# Tuning a minibinder against ArdR

The target is the antirestriction protein ArdR from *Pseudomonas*.

Target sequence: MQHSISDLRMIAREWRKKNEEQTGGIVCIWERSAFCWKNELRDPNHERPGVYAVLEDGQVFIAEGGDYSNGAKQWVEVAPAANKNPA

Starting minibinder: PLNLSDSSARLSFLLEAVADLRAGKLSERNRRELVRHGKIYLRDSPGGPGKIREQVRAAVAAAERQ

Here is the predicted structure of the unmutated complex.
Amino acid sequence: MQHSISDLRMIAREWRKKNEEQTGGIVCIWERSAFCWKNELRDPNHERPGVYAVLEDGQVFIAEGGDYSNGAKQWVEVAPAANKNPA
Amino acid sequence: PLNLSDSSARLSFLLEAVADLRAGKLSERNRRELVRHGKIYLRDSPGGPGKIREQVRAAVAAAERQ
């Protein structure tokens, strides 16, 4: 089954509710667990491939390329910002 | 000066501290910070790459042996 973008956004939103001092940036999710935050989308090689990054506006990236040992090569967008839904 | 909430900032500190430890120029304060933040990273970052996790683990062990 594909990962649900709404689930990822919900997981990140719940993390931010518990961590209100961390505004902006990205919440990183491995499998279904938010495990860290960065102040901006950066450093894909600090994460293994398959980690999701969710921005405050709902945009979602996935860490792609590389391998488990060396980390990912790039962040690739997989969903646009949620608050910019088609009107 | 560490932003404990920003995972890239924590890891950048850790990797710099590992290098300073290997070069024999890590201050006593930063040795303690390496141990403290390294243990947090290892506990809390299941998404971290295996080579980085191993470097941090080895450095924490070395820093604790002092």

All structures and binding effects described here are computed predictions, not experimental measurements.

## The start of helix 1 and the loop into helix 3

The first mutant is p.Ser5Val/p.Asp6Leu/p.Ser8Trp/p.Pro49His. Binder Ser5 rests on target Gln22, Asp6 forms a salt bridge with target Arg42, Ser8 hydrogen-bonds to target Lys38, Arg42, Asp43 and His46, and Pro49 lies against target His46, Glu47, Asn70 and Gly71. The combination is predicted to be harmful, and no reliable bound structure emerges. Hydrophobic side chains probably suit the charged patch poorly.

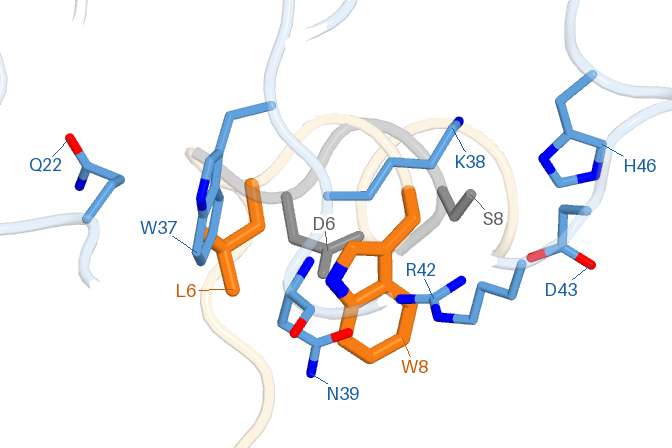
p.Asp6Leu/p.Ser8Trp overlaid on the earlier pose near target Lys38, Arg42 and Asp43, with old side chains gray, new ones orange and target residues blue. Throughout, dashed lines are the polar contacts of just the one model drawn; only those that persist from model to model count as bonds in the text.

Again from the starting design, p.Ser45Ala/p.Lys51Glu replaces a serine that grazes target Phe35 and a lysine that hydrogen-bonds to target Ser69 and Asn70. This pair is predicted to be harmful, leaving the binder's placement uncertain. Reversing the lysine's charge may be the larger disturbance.

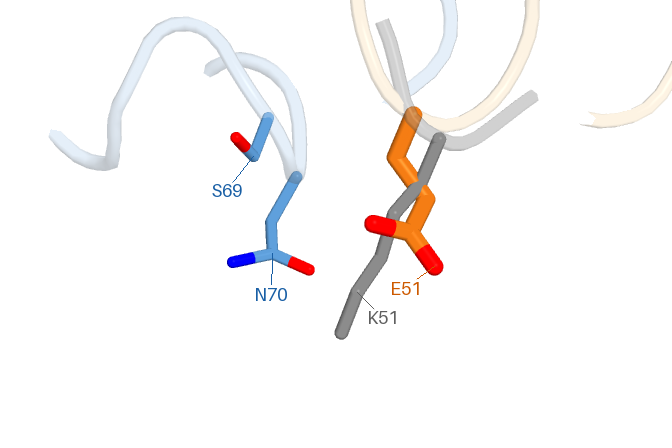
p.Lys51Glu beside target Ser69 and Asn70.

In p.Ser12Phe/p.Pro49Gln, both original residues meet target His46, the serine only lightly. The prediction is harmful, with no dependable docking arrangement. Proline's rigid ring may be needed to shape the binder's loop.

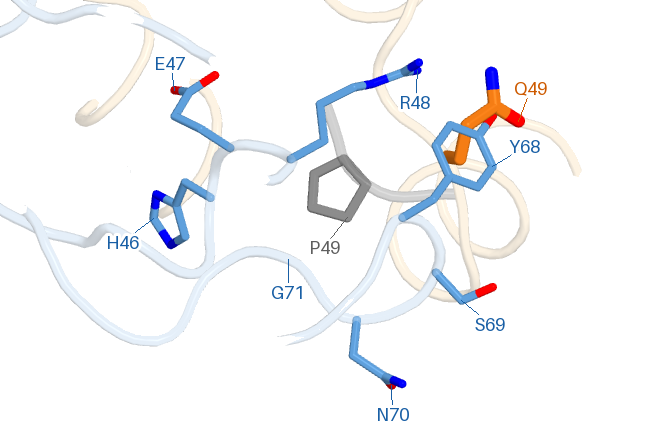
p.Pro49Gln overlaid on the earlier pose near target His46, Glu47, Asn70 and Gly71.

Next, p.Ser5Arg/p.Gly47Ala changes the serine on target Gln22 and a glycine whose backbone bonds to that of target Arg48. It is predicted to be helpful and becomes the best design so far. Binder Arg5 still meets target Gln22, while Ala47 keeps the backbone bond and gains contact with target Trp30, Phe35 and Arg48. Its methyl group plausibly fills a small hydrophobic space, though either change could contribute.

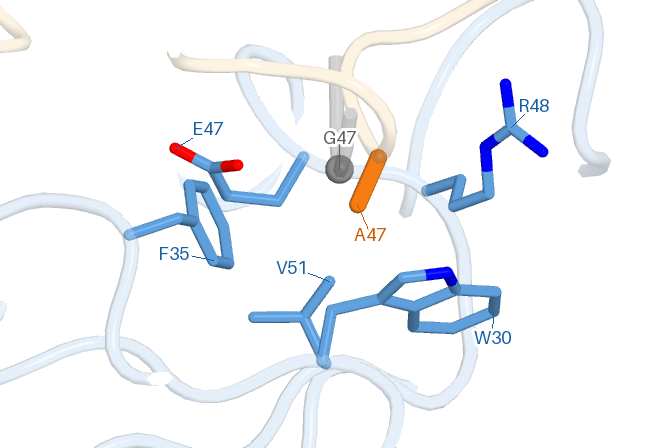
p.Gly47Ala beside target Trp30, Phe35 and Arg48.

On that background, p.Arg5Leu/p.Leu11Gln alters residues lying against target Gln22 and His46, respectively. The predicted effect is very harmful. Binder Leu5 only skims target Gln22 and Trp37, while Gln11 still reaches target His46. Looser contact at position 5, or a polar amide against the histidine ring, could be responsible.

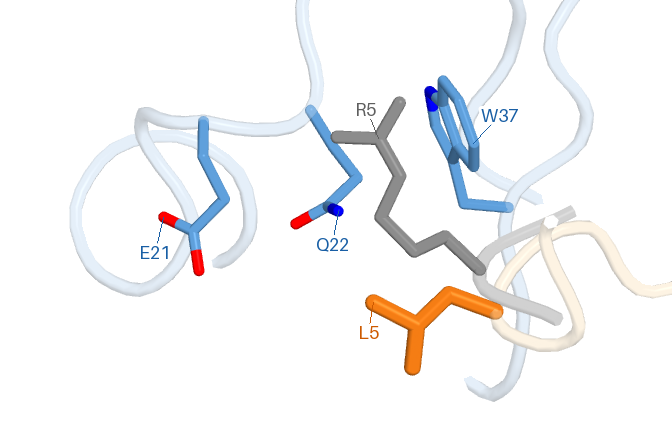
p.Arg5Leu near target Glu21, Gln22 and Trp37.

The mutant p.Ser7Glu/p.Val18Ile/p.Ser45Leu/p.Gly48Ala spans both regions. Binder Ser7 hydrogen-bonds to target Trp37 and Lys38, Ser45 brushes target Phe35, and the Gly48 backbone bonds to target Arg48; binder Val18 has no stable contact. These changes are predicted to be very harmful, and the binder cannot be placed reliably. Larger side chains at 7 and 48 may obstruct the close approach that backbone bonds require.

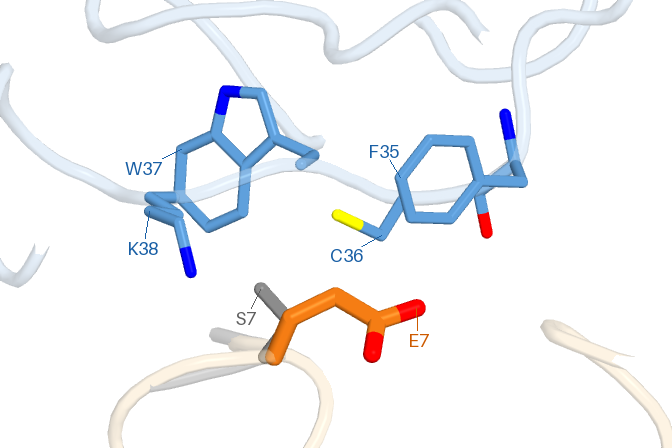
p.Ser7Glu overlaid on the earlier pose beside target Cys36, Trp37 and Lys38.

## The target's aromatic patch and the interface rim

With p.Leu11Tyr/p.Arg31Val/p.Pro46Ala/p.Ala47Gly, the binder exchanges the leucine on target His46, an arginine outside the interface, a proline whose backbone bonds to target Arg48, and the alanine on target Trp30 and Phe35. The result is predicted to be harmful. Binder Tyr11 keeps the histidine contact and Ala46 reaches target Trp30, but Gly47 loses both aromatic rings. The missing methyl group is a likely cost.

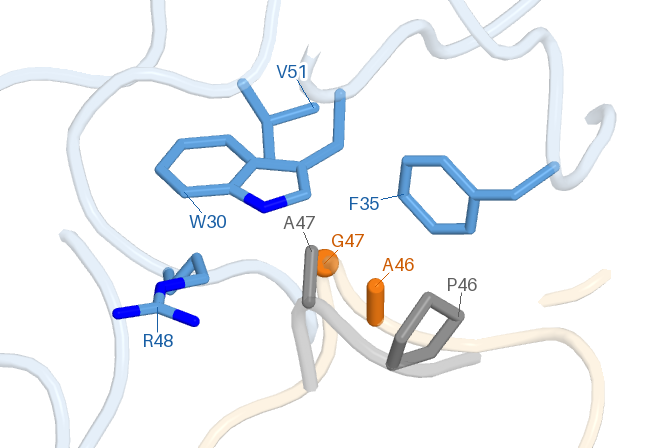
p.Pro46Ala/p.Ala47Gly near target Trp30, Phe35 and Arg48.

Of the binder residues changed in p.Ala9Glu/p.Asn30Ser/p.His37Glu/p.Ile40Ala, Ala9 grazes target Arg42, and the others sit in helix 2 without lasting target contact. Predicted to be helpful, all four changes are carried forward. Binder Glu9 lightly touches target Asn39 and Arg42, and binder Pro46 regains contact with target Trp30. An acid near arginine may be favorable, but the contacts explain little of the gain.

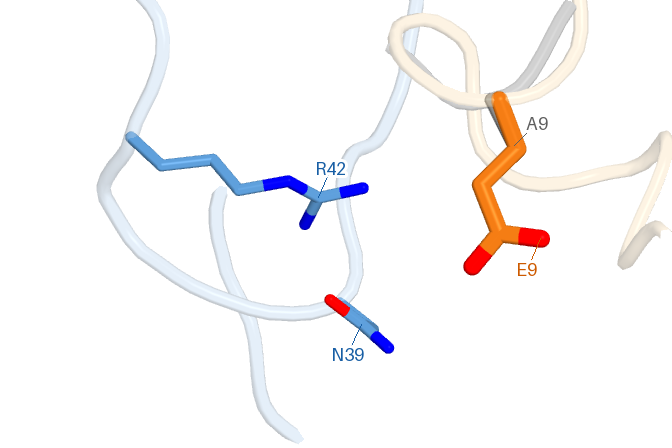
p.Ala9Glu near target Asn39 and Arg42.

Then comes p.Arg5Thr/p.Glu9Ala/p.Ala47Gly/p.Lys51Arg. Beforehand, binder Arg5 lies on target Gln22 and Trp37, Glu9 near target Arg42, Ala47 on the aromatic patch, and Lys51 along target Ser69 and Asn70. This mutant is predicted to be very harmful. Binder Thr5 loses the tryptophan contact, while Gly47 and Arg51 keep their hydrogen bonds but give up close packing. Those bonds alone seem insufficient.

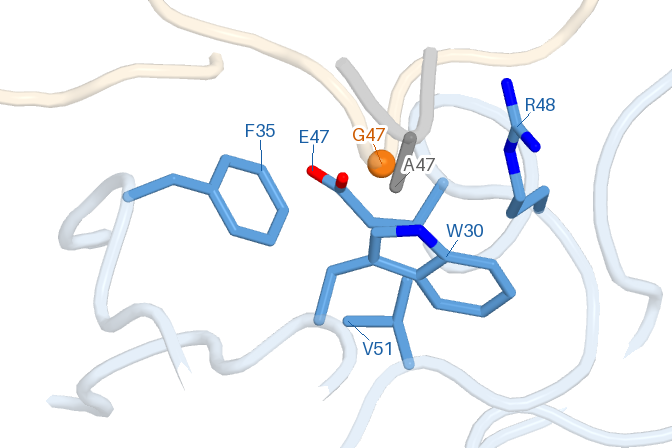
p.Ala47Gly beside target Trp30, Phe35 and Arg48.

The changes p.Ala47Val/p.Gly48Ser/p.Gly50Ser involve the same alanine and two glycines whose backbones bond to the target, the first at Arg48 and the second at Tyr68 and Ser69. Together they are predicted to be harmful. Binder Val47 still meets target Trp30 and Phe35, but binder Pro46 loses both and Ser48 lacks the bond to target Arg48. Extra bulk probably distorts the loop.

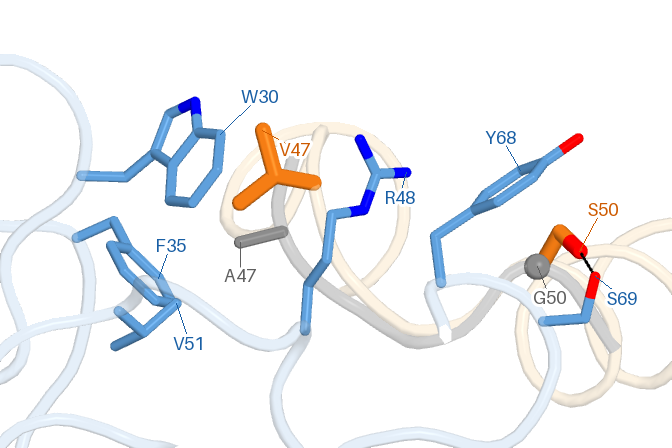
p.Ala47Val/p.Gly50Ser with target Trp30, Phe35, Tyr68 and Ser69.

In p.Arg5Leu/p.Leu11Ile/p.Ala47Leu, the outgoing arginine touches target Gln22 and Trp37, the leucine target His46, and the alanine the aromatic patch. Harmful is the prediction here. Binder Ile11 keeps its contact, but Leu5 disengages, and Leu47 loses target Phe35 and the pairing with the backbone of target Arg48. Leucine may be too large for position 47.

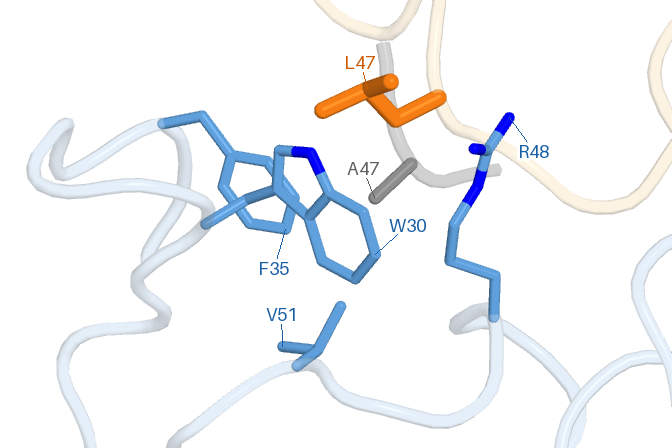
p.Ala47Leu near target Trp30, Phe35 and Arg48.

The mutant p.Phe13Trp/p.Asp44Glu/p.Ser45His changes a helix 1 residue with no regular target contact and two residues that skim target Phe35. It is predicted to be helpful and takes over as the best design so far. Binder His45 now rests against target Phe35 and Cys36, while Trp13 and Glu44 gain no contacts. The histidine ring plausibly covers more of the patch, although its effect is not isolated.

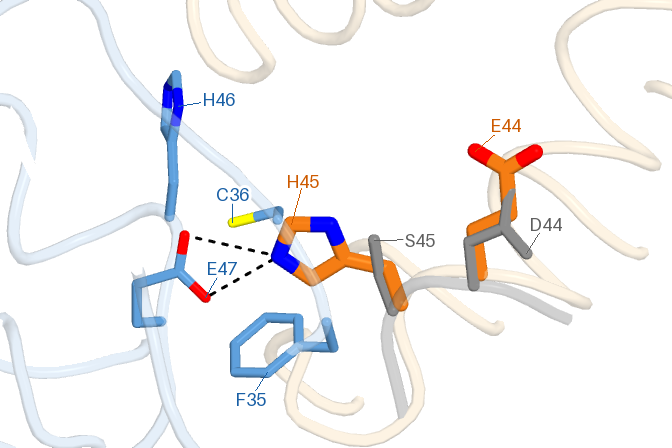
p.Asp44Glu/p.Ser45His beside target Phe35 and Cys36.

## The target's strand and the region around Arg42

In p.Asp6Trp/p.His45Phe/p.Pro46Trp/p.Gly50Met, the binder swaps the aspartate paired with target Arg42, the new histidine, and residues whose backbones bond to target Arg48 and Tyr68. The set is predicted to be very harmful. Binder Trp46 gains aromatic contacts but drops its backbone bond, Trp6 cannot form the salt bridge, and binder Ser7 loses its hold on target Cys36 and Trp37. Added hydrophobic surface apparently cannot replace these polar links.

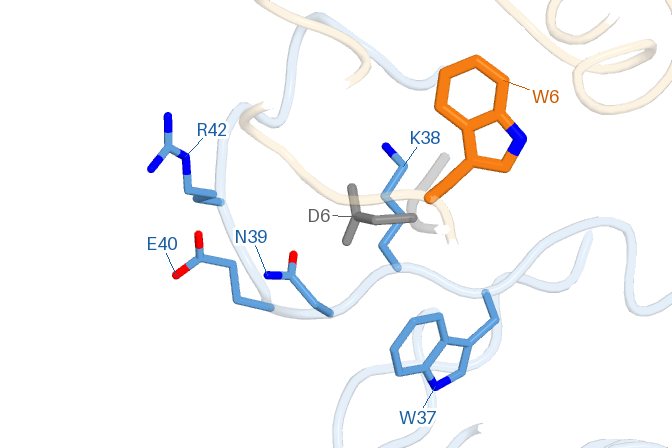
p.Asp6Trp near target Trp37, Lys38, Asn39 and Arg42.

Next is p.Arg5Gly/p.Asp6Gly/p.Glu44Asp/p.Ala47Leu. At this stage binder Arg5 and Asp6 form salt bridges with target Glu21 and Arg42, respectively, while binder Glu44 grazes the aromatic patch and Ala47 sits on it. The predicted outcome is very harmful. Binder Gly5 finds a backbone bond to target Asn39, but both salt bridges vanish and binder Leu47 again misses target Phe35. Adjacent glycines may also make the chain too flexible.

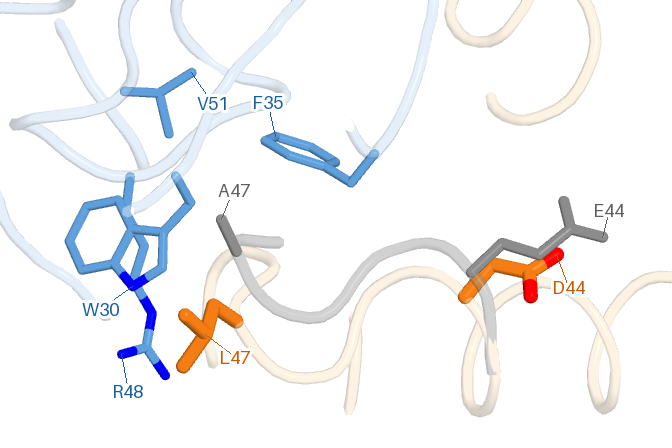
p.Glu44Asp/p.Ala47Leu near target Trp30, Phe35 and Arg48.

Among the binder residues replaced in p.Leu4Phe/p.Ser12Asp/p.Ala23Ser/p.Arg65Ala, only Ser12 reaches the interface, brushing target His46. This mutant is predicted to be helpful, so its changes are kept. Binder Asp12 touches the histidine just as lightly, and some contacts elsewhere disappear, including a salt bridge from binder Glu9 to target Arg42. The contacts do not account for the improvement.

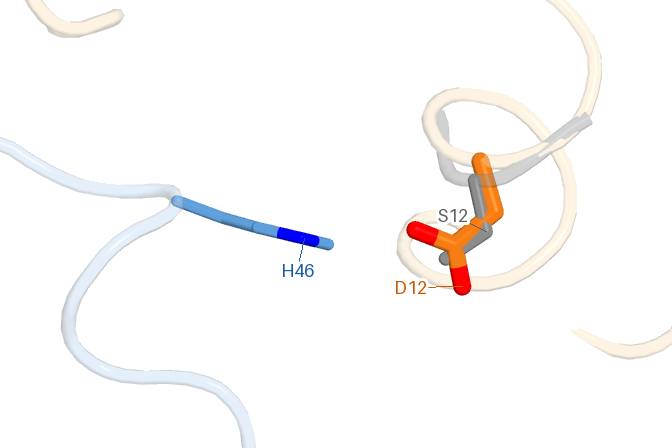
p.Ser12Asp beside target His46.

The pair p.Asp6Pro/p.Lys51Arg replaces the aspartate bonded to target Asn39 and Arg42 and the lysine lying along target Ser69 and Asn70. It is predicted to be very harmful. Binder Pro6 touches target Trp37 and Asn39 without the polar bonds, binder Arg51 packs less closely, and binder Ser8 loses its bonds to target Lys38 and Asp43. The aspartate may help position the start of helix 1.

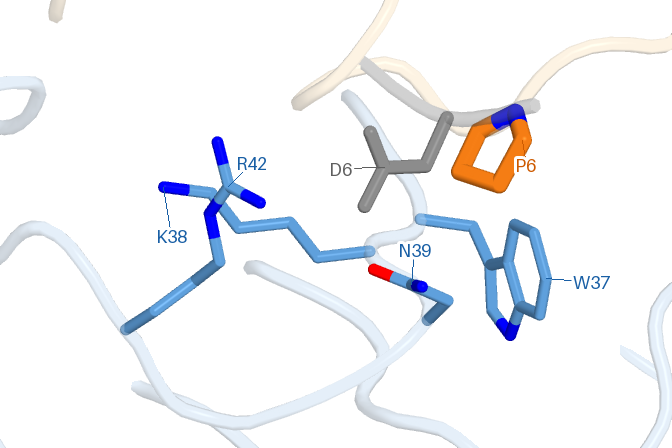
p.Asp6Pro beside target Trp37, Lys38, Asn39 and Arg42.

With p.Asp6Glu/p.Ser7Met/p.Ser8Asn, longer side chains replace those bonded to target Trp37, Lys38, Asn39, Arg42 and Asp43. The changes are predicted to be very harmful, and no trustworthy complex results. Since the negative charge is preserved, size and geometry probably matter here too.

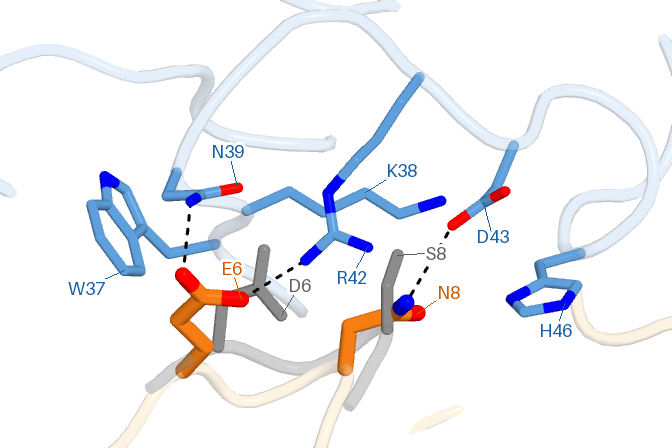
p.Asp6Glu/p.Ser8Asn near target Lys38, Asn39, Arg42 and Asp43.

## What ArdR wants from a binder

The best design overall combines p.Ser5Arg/p.Gly47Ala, p.Ala9Glu/p.Asn30Ser/p.His37Glu/p.Ile40Ala, p.Phe13Trp/p.Asp44Glu/p.Ser45His and p.Leu4Phe/p.Ser12Asp/p.Ala23Ser/p.Arg65Ala. It is predicted to be far better than the starting design, with a confidently modelled interface.

Final sequence: PLNFRDSSERLDWLLEAVADLRSGKLSERSRRELVREGKAYLREHPAGPGKIREQVRAAVAAAEAQ

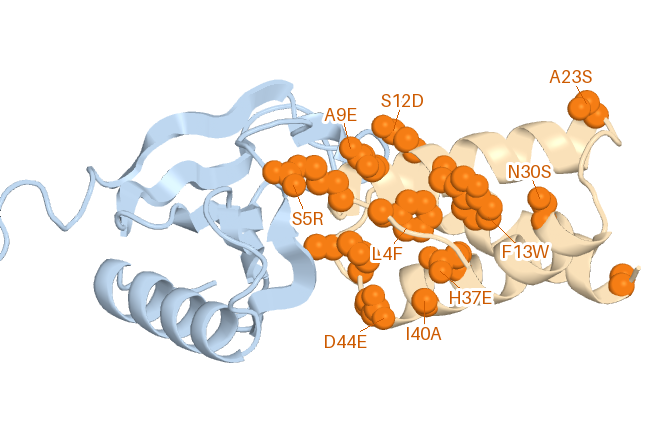
The final complex, with the target pale blue, the binder pale orange and side chains that differ from the start as orange spheres.

The predictions favor two anchors. One is the binder's short, polar Asp6, Ser7 and Ser8, which bond to the target from Trp37 to Asp43. Flanking them, binder Arg5 appears in every improved design, and binder Leu11 offers a hydrophobic surface to target His46.

The other is the loop into helix 3. Binder His45 and Ala47 present a ring and a methyl group to the patch formed by target Trp30, Phe35 and Cys36. Binder Pro46, Gly48, Pro49 and Gly50 probably shape the backbone for bonding to target Arg48, Tyr68 and Ser69, while binder Lys51 lies along target Ser69 and Asn70.

The predictions disfavor replacing binder Asp6, enlarging Ser7, Ser8, Gly48 or Gly50, exchanging Pro46, Pro49 or Lys51, and going smaller or larger than alanine at position 47. Every mutant carries several changes, so each preference remains an inference, best supported where it recurs, as at binder positions 6 and 47.